Nanobody swaps at a strand and helix of FMN reductase

The binder covers a patch of bacterial FMN reductase where a strand runs beside a helix. The surface offers backbone groups for hydrogen bonding, several acidic side chains and a cluster of hydrophobic ones. All structures and binding effects here are computed, and none is measured.

Target sequence: MRLRVLGLAGSPRRRGNTELLLDQVLAGAANRGAQTEKLILADMRIGPCRECDSCSETGRCVQQDDYQLLYPRLIKAERIVLAAPIFFTGLPAQAKAFIDRCQCFWARKHVLKDPLPSTDTGVQRQGFLVSTAGGADVSFQCAIRAVKAFLETLDAQYGGELSFPGVDEKGAILNHPTALEDAFALGKSLARPGEG

Starting nanobody: DVQLVESGGGLVHPGGSLRLSCAASGRTLFLNTMGWFRQAPGKDREFVAAIRWSDGRTYYADSVQGRFTISRDNDKNSVYLQMNSLKPEDTAVYYCAANHLFNLTSKKEDYLYWGRGTQVTVSS

A model of the two together, with the target as the first chain:
């Protein structure tokens, strides 16, 4: 059975630096036989969590928008890659809105004690951050902490990050000496079953 | 939750060689890169070399390029630093470091886990 790699493009703009990196990650995974899918968060209607607490009863968010398309994919994917730039030390608003909607997984795990089913392959879920920042000295730690917290709700392990400071203008990542090659290599490594 | 233990340091004459080892233990599954830094007395820690687990790609400081070789043994969760043509200015405590960052980096701030160090002394 082939590993499922879900790529989430979290940039507010299409074909920006992090989406270009994500495309290479998915190409690398596909090169090693993974089943890949890319979803563009900016093209999806995903509103913020409204803290209504309905998910404490069912483990599902009641808000009917495009998040409902993500829920089953998050359960099935053995690898989740979030690609997003750094905005104001953290993730962009659309990416963070998506993450906040994963409160339903937190409720499922901690309130309902209803573990997620195993993936089709039985392989441990892992997630990864792919990111860029305009400033040379920008920290990625706030985004990493948000991704770790989100992955914990899926019982997914944080597998690490690929991050590039000093990359601002659209398409600038194409001129970076190693970035696209590193992204492809990451994709190849993600297609392997976990060793743990 | 990750422990790094260096070994192989010692005293050597200029022009000589040493091989350093670093064994990683604990929750090592998610280490993406490992490397070596060094610190001479009165100086800041400086980058020496790094290697990526998944594909073995390497990155070297200019001062050691061509003289030092970093390598890995995935089965033993270990990295090695072969140091040839040693000079007195290579005298330092050598530290093994690791992180979850997939891209190779020379910035010490990007490394999360550190060993206790092993002394290398190059002296007549």
């Amino acid at each position: 059975m082939r590993l499922r790699v879900l790529g989430l493009a979290g940039s507010p703009r299409r074909r920006g630096n992090t989406e270009l990196l994500l495309d290479q990650v998915l190409a690398g995974a596909a090169n090693r036989g993974a089943q890949t899918e890319k979803l563009i968060l900016a093209d999806m209607r995903i509103g913020p969590c409204r803290e209504c607490d309905s998910c404490s009863e069912t483990g599902r968010c009641v808000q009917q928008d495009d998040y409902q398309l993500l829920y089953p994919r998050l359960i099935k994917a053995e690898r989740i890659v979030l690609a997003a730039p750094i905005f104001f030390t953290g993730l962009p608003a659309q990416a963070k809105a998506f993450i906040d909607r994963c409160q339903c997984f937190w409720a499922r795990k901690h309130v309902l004690k209803d573990p997620l089913p195993s993936t089709d392959t039985g392989v441990q879920r892992q997630g990864f951050l792919v990111s860029t920042a305009g400033g040379a000295d920008v920290s990625f730690q706030c985004a990493i902490r948000a991704v770790k917290a989100f992955l914990e709700t899926l019982d997914a392990q944080y597998g690490g990050e690929l991050s590039f400071p000093g990359v601002d203008e659209k398409g600038a990542i194409l001129n970076h000496p190693t970035a696209l090659e590193d992204a492809f290599a990451l994709g190849k490594s993600l297609a392997r079953p976990g060793e743990g | 939750d990750v422990q790094l233990v260096e070994s192989g340091g010692g005293l050597v004459h200029p022009g000589g060689s040493l091989r350093l080892s670093c064994a990683a233990s604990g929750r090592t599954l998610f280490l993406n890169t490992m490397g070596w830094f060094r610190q001479a007395p009165g100086k800041d820690r400086e980058f020496v070399a790094a290697i990526r687990w998944s594909d073995g790609r390497t990155y070297y400081a200019d001062s050691v390029q061509g003289r030092f070789t970093i390598s890995r043994d995935n089965d033993k969760n270990s990295v090695y630093l072969q140091m040839n043509s040693l000079k007195p200015e290579d005298t330092a405590v050598y530290y093994c470091a690791a992180n979850h960052l997939f891209n190779l980096t020379s910035k010490k701030e990007d490394y999360l886990y550190w060993g206790r160090g092993t002394q290398v002394t190059v002296s007549s």

Numbering runs sequentially along each chain rather than by an antibody scheme. Swaps are always in the binder, which ends at residue 124, so any higher number belongs to the target.

The first mutant is L29Q+R52Y. Leu29 in CDR1 rests against target Gly196, and Arg52 in CDR2 forms a salt bridge with Asp182 on the target helix. With both swaps introduced, predicted affinity falls sharply. No reliable bound arrangement emerges. Losing the charge pair is a plausible cause, though the two swaps cannot be separated.

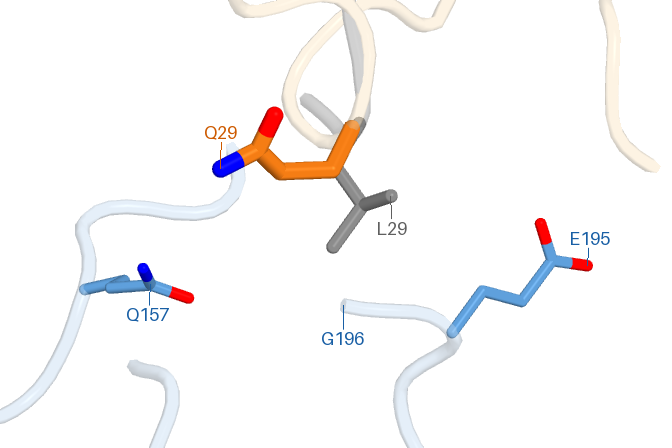
L29Q laid onto the earlier design's pose near target Gln157, Glu195 and Gly196, with the old side chain gray, the new one orange and target residues blue. These views use one predicted model apiece and draw its polar contacts as dashes; the discussion ignores those that don't recur across predictions.

Next is W53L+H100S. Trp53 has no steady target contact, while His100 in CDR3 pairs its backbone with that of target Glu161. In this variant, predicted recognition of the target is better, and it becomes the best design so far. Ser100 keeps the backbone bond and adds a hydrogen bond to Glu161, suggesting that a small hydroxyl suits this spot. Leu53 also lacks a steady partner, and binder Phe102 trades contact with target Phe128 for Ser189.

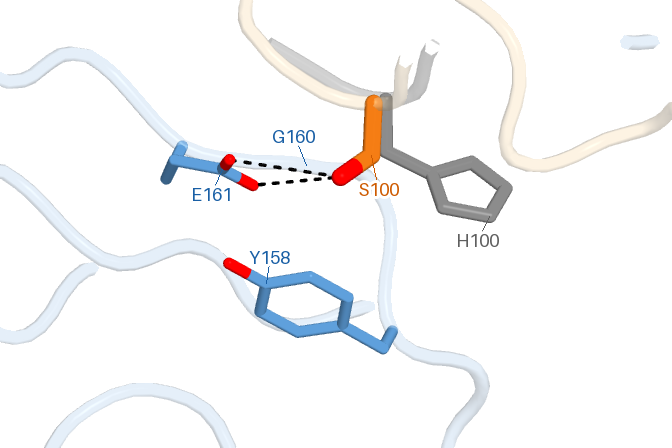
H100S beside target Tyr158, Gly160 and Glu161.

On that background, S100L+F102V changes two residues bonded to the Glu161 backbone. Phe102 also nestles against target Leu162, Ala185, Leu186 and Ser189. The pair probably leaves the binder holding the target far less tightly, according to the prediction. Its placement becomes uncertain. Leucine lacks the serine hydroxyl, and valine may be too short to span strand and helix.

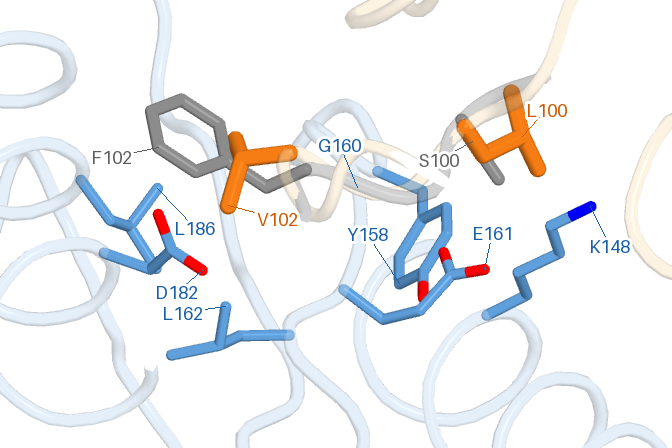
F102V and S100L laid onto the earlier design's pose, with target Glu161, Leu162 and Leu186.

F30D+N32H+L101N+L112H spans two loops. Phe30 grazes target Tyr158 and Gly159, Asn32 bonds to the Gly159 backbone, Leu101 leans on Glu161, and Leu112 just reaches Gln141. Checked in silico, this looks like a downgrade. Yet His32 keeps the Gly159 bond, Asp30 sits against Tyr158 and Gly159, Asn101 bonds to Glu161 and Ser163, and His112 bonds to Gln141. Binder Asn103 does lose contact with Leu162, but the contacts overall do not explain the decline.

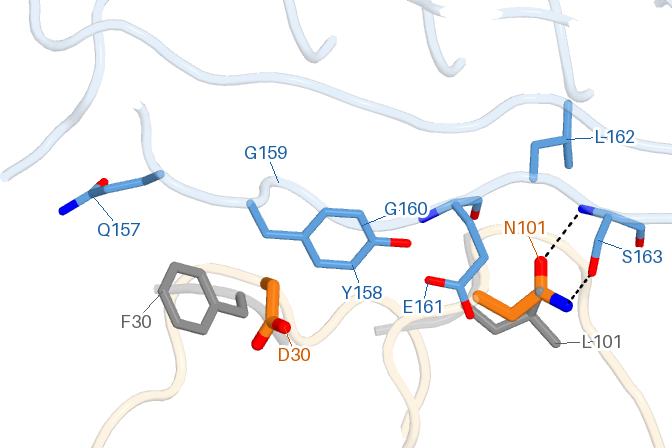
L101N and F30D along the target stretch from Gln157 to Ser163.

L29D+F30M+N32F+L112Q revisits Leu29 on target Gly196, Asn32 with its Gly159 bond, and the lightly engaged Phe30 and Leu112. The variant shows greatly reduced predicted binding. Phe32 meets target Phe128, Gly159, Gly160 and Leu186, but its ring cannot supply the hydrogen bond. Asp29 only brushes Gln157, and CDR3 loses contacts with Ser189 and Leu162. The added bulk may disturb how the neighboring loop sits.

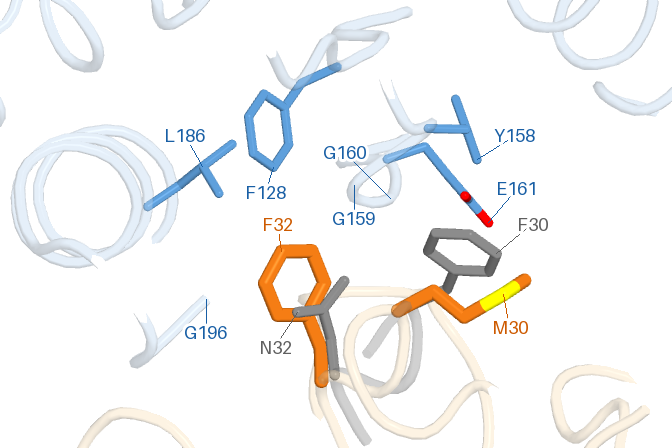
N32F and F30M near target Phe128, Tyr158, Gly159 and Leu186.

F30V+S100D alters the light touch of Phe30 on target Tyr158 and Gly159, along with the serine bonded to Glu161. Here the swaps lower predicted binding steeply. Val30 still skims Tyr158. Asp100 retains the backbone bond but puts its negative charge beside that of Glu161, making repulsion a likely contributor.

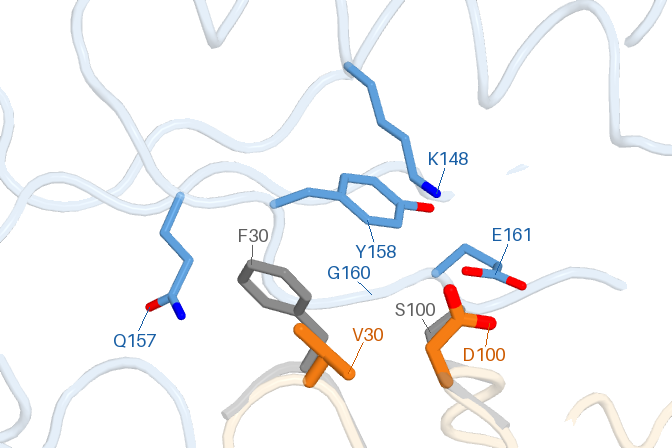
S100D and F30V near target Lys148, Tyr158 and Glu161.

R52K+S100H+F102M+N103Y changes the bridge to target Asp182, the serine at Glu161 and the ring between strand and helix. It also replaces Asn103, which touches Leu162 and Phe164 and bonds to the Ser163 backbone. With these introduced, computed affinity drops a long way. The complex has no dependable geometry, so retaining a positive charge at 52 and a hydrophobic group at 102 appears insufficient in this combination.

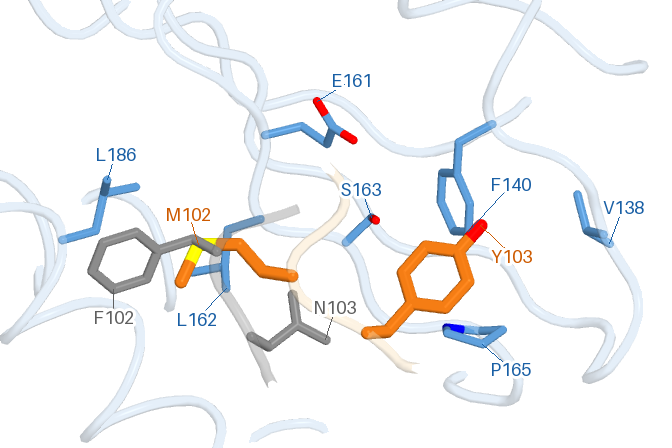
F102M and N103Y near target Leu162, Ser163, Pro165 and Leu186.

R52Y+R57S replaces the CDR2 arginines that pair with target Asp182 and Glu181, respectively. In this variant, modelled recognition is much poorer. The binder finds no convincing position, plausibly because neither neutral side chain can complement the adjacent acids on the helix.

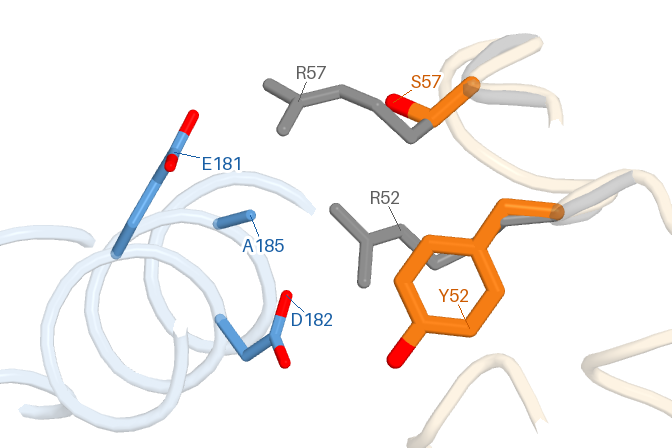
R52Y and R57S laid onto the earlier design's pose, with target Glu181, Asp182 and Ala185.

L101Y+F102V exchanges the leucine lying on target Glu161 and the phenylalanine reaching Leu162 and the helix. The prediction is that the binder probably holds far less tightly. No trustworthy contacts can be read. An aromatic ring at 101 apparently does not make up for one removed at 102, perhaps because neighbors in an extended chain point in different directions.

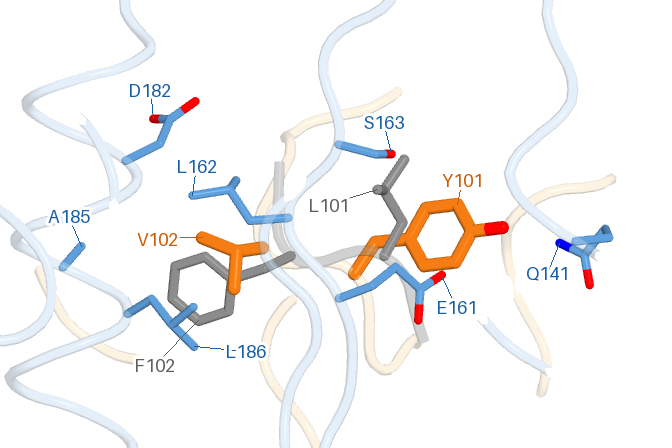
F102V and L101Y near target Glu161, Leu162, Ser163 and Leu186.

F30M+N32Y+N99Y+F102D changes Phe30 and Asn32 beside target Gly159, Asn99 with no steady partner, and Phe102 in its hydrophobic seat. Checked in silico, it looks like a major downgrade. The binding mode is unresolved. A carboxylate among target Leu162, Ala185 and Leu186 would probably be costly, since it must shed water without gaining an opposite charge.

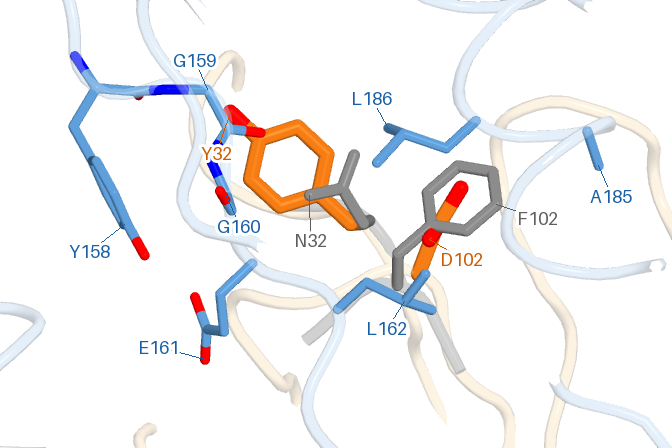
F102D and N32Y laid onto the earlier design's pose, with target Gly159, Leu162, Ala185 and Leu186.

R57S+N99S+S100R+L101S involves the bridge to target Glu181, the unengaged Asn99 and two residues touching Glu161. The variant shows much weaker computed binding. Ser101 still touches Glu161, but the bridge and the hydrogen bonds from position 100 are gone, and Arg100 approaches the similarly charged target Lys148. Binder Phe102 shifts from Leu162, Ala185 and Ser189 toward Phe128 and Gly160, suggesting a displaced loop.

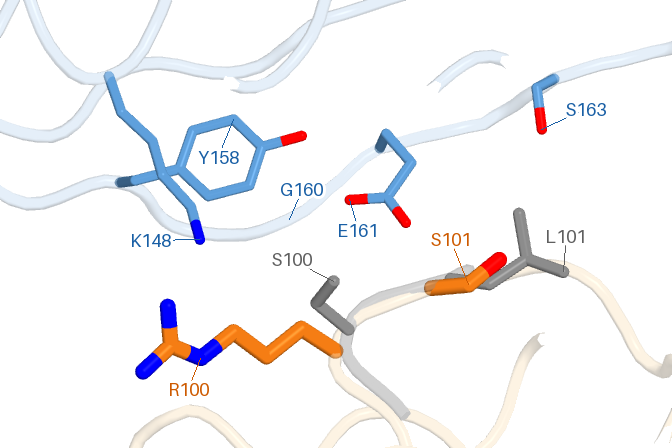
S100R and L101S near target Lys148, Glu161 and Ser163.

L29T+S54L replaces Leu29 on target Gly196 and Ser54, which lightly meets Ser189 and Arg192. Here the swaps cut predicted binding heavily. Thr29 bonds to Gln157, and Leu54 settles against Ser189 while binder Phe102 loses that contact. The larger residue at 54 may be competing with the ring for space.

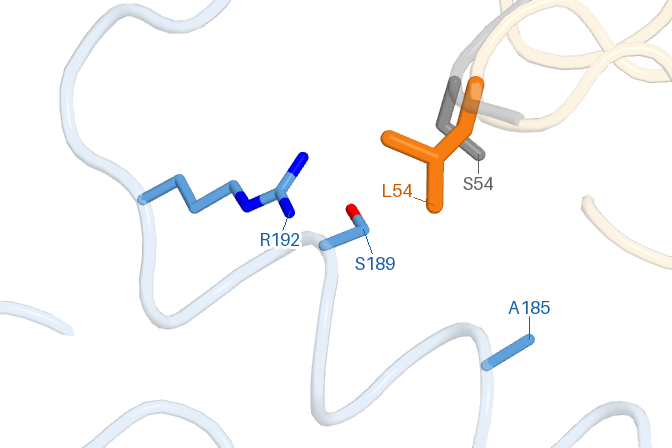
S54L beside target Ala185, Ser189 and Arg192.

F102I+K107Q changes the ring against target Leu162 and Leu186, plus a lysine in faint contact with Ala136. With this pair introduced, expected affinity falls markedly, and no bound position is well defined. Isoleucine is hydrophobic too, so the result hints that reach and flat shape matter at 102.

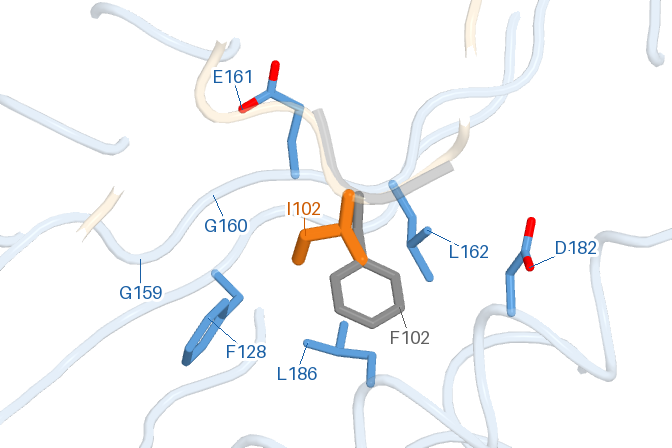
F102I near target Phe128, Glu161, Leu162 and Leu186.

S54A+L101Q replaces the serine skimming target Ser189 and Arg192 and the leucine resting on Glu161. In this variant, predicted recognition is better, and both swaps join W53L+H100S in the best design so far. Gln101 hydrogen bonds to Ser163, while Ala54 only brushes Ser189. Binder Lys107 gains a bond to the Ala136 backbone, and Asn103 now touches Asp182. An amide may suit this polar stretch, although asparagine also reaches Ser163 in an earlier, weaker mutant, so that bond alone guarantees nothing.

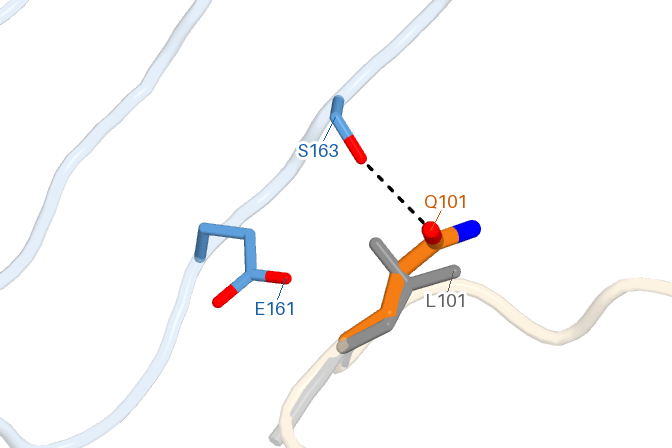
L101Q beside target Glu161 and Ser163.

From this design, F30L+R52Y alters a glancing contact with target Tyr158 and the salt bridge to Asp182. As modelled, it probably leaves the binder attached far less tightly. The pose is again uncertain. The same result with different companion swaps points toward R52Y as the liability.

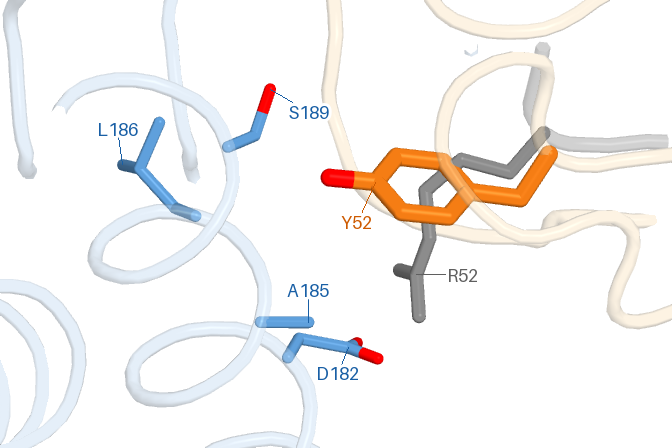
R52Y near target Asp182, Ala185, Leu186 and Ser189.

R57S+N99T+S100R+K107I replaces the partners of target Glu181, Glu161 and Ala136, together with the unengaged Asn99. The variant shows strongly reduced binding in the prediction. Ser57, Thr99 and Ile107 make no lasting contact. Arg100 lies against Tyr158 but loses the Glu161 bonds and again nears Lys148. Repulsion and lost polar contacts probably act together.

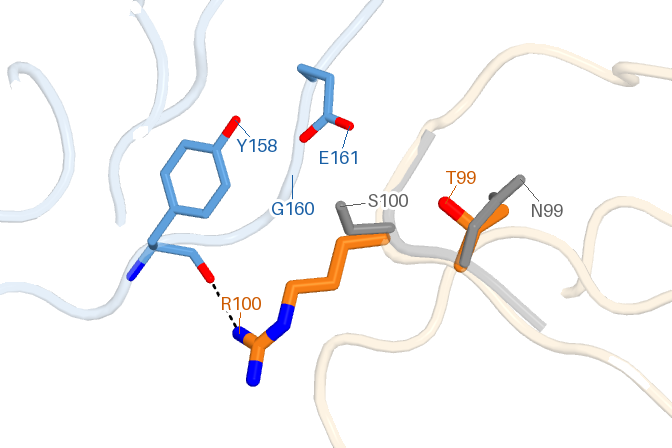
S100R and N99T near target Tyr158, Gly160 and Glu161.

R57K+N99T+N103A+L112Q changes the bridge to target Glu181, the free Asn99 and Leu112 near Gln141. It also shortens Asn103, which touches Leu162, Phe164 and Asp182 and bonds to the Ser163 backbone. Checked in silico, this looks like an upgrade, and all four swaps are carried forward. Lys57 keeps the bridge, Thr99 stays unengaged, and Gln112 grazes Gln141 and Glu161. Ala103 retains only Phe164, while binder Gln101 now bonds to both the backbone and side chain of Ser163. Trimming 103 may give the glutamine room to take over that backbone bond.

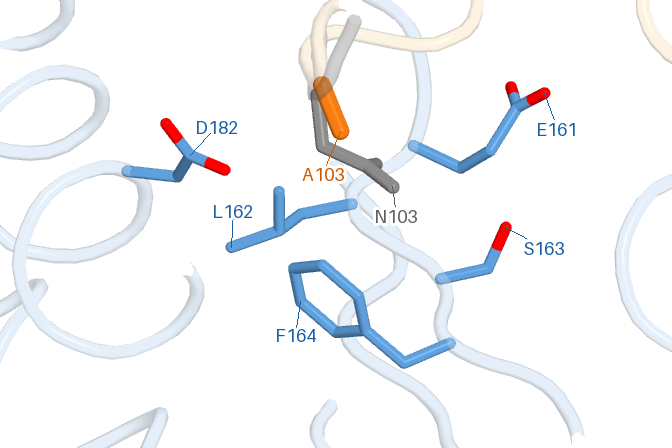
N103A near target Leu162, Ser163, Phe164 and Asp182.

S100Y+Q101N replaces the side chains hydrogen bonded to target Glu161 and Ser163. Here the swaps lower computed binding greatly against the best design so far. Tyr100 keeps only the backbone pairing. Asn101 touches Glu161 and bonds to the Ser163 side chain but misses its backbone. Tyrosine is probably too long to place its hydroxyl as serine does, and asparagine may make both Ser163 bonds less readily in this setting.

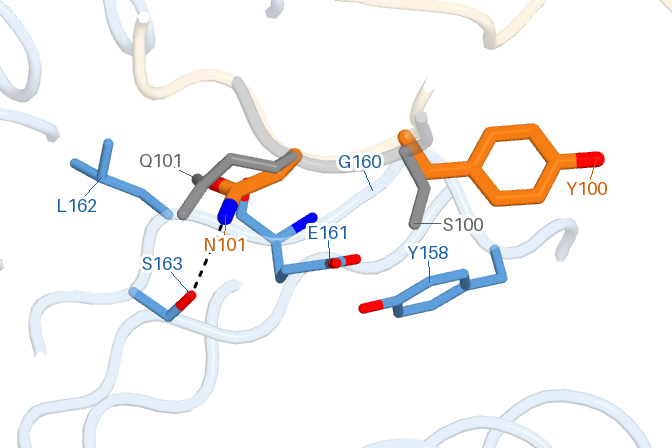
Q101N and S100Y near target Tyr158, Glu161 and Ser163.

The best design overall carries W53L+S54A+R57K+N99T+H100S+L101Q+N103A+L112Q. It is predicted to bind far better than the starting nanobody, with a confidently modelled interface.

Final sequence: DVQLVESGGGLVHPGGSLRLSCAASGRTLFLNTMGWFRQAPGKDREFVAAIRLADGKTYYADSVQGRFTISRDNDKNSVYLQMNSLKPEDTAVYYCAATSQFALTSKKEDYQYWGRGTQVTVSS

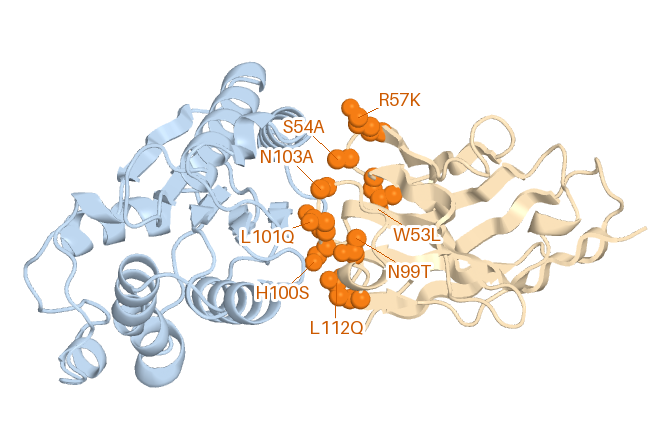
The whole final complex, with the target pale blue, the binder pale orange and side chains that differ from the start as orange spheres.

Every swap comes with others, so the preferences at single positions are inferences. The predictions favor a CDR3 that pairs its backbone with target Glu161 through positions 100 and 102. They favor a small hydroxyl at 100, a glutamine at 101 reaching Ser163, and phenylalanine at 102 against Leu162, Ala185, Leu186 and Ser189. Alanine suffices at 103 beside Phe164. Around this core, they favor arginine at 52 for Asp182, arginine or lysine at 57 for Glu181, and hydrogen bond donors at 32 and 107 for the backbones of Gly159 and Ala136.

The predictions disfavor combinations that replace Phe102, neutralize 52 or 57, or put a bulky hydrophobic group at 32 or 54. They also argue against bulk or either charge at 100, where an acid meets target Glu161 and a long basic side chain meets Lys148.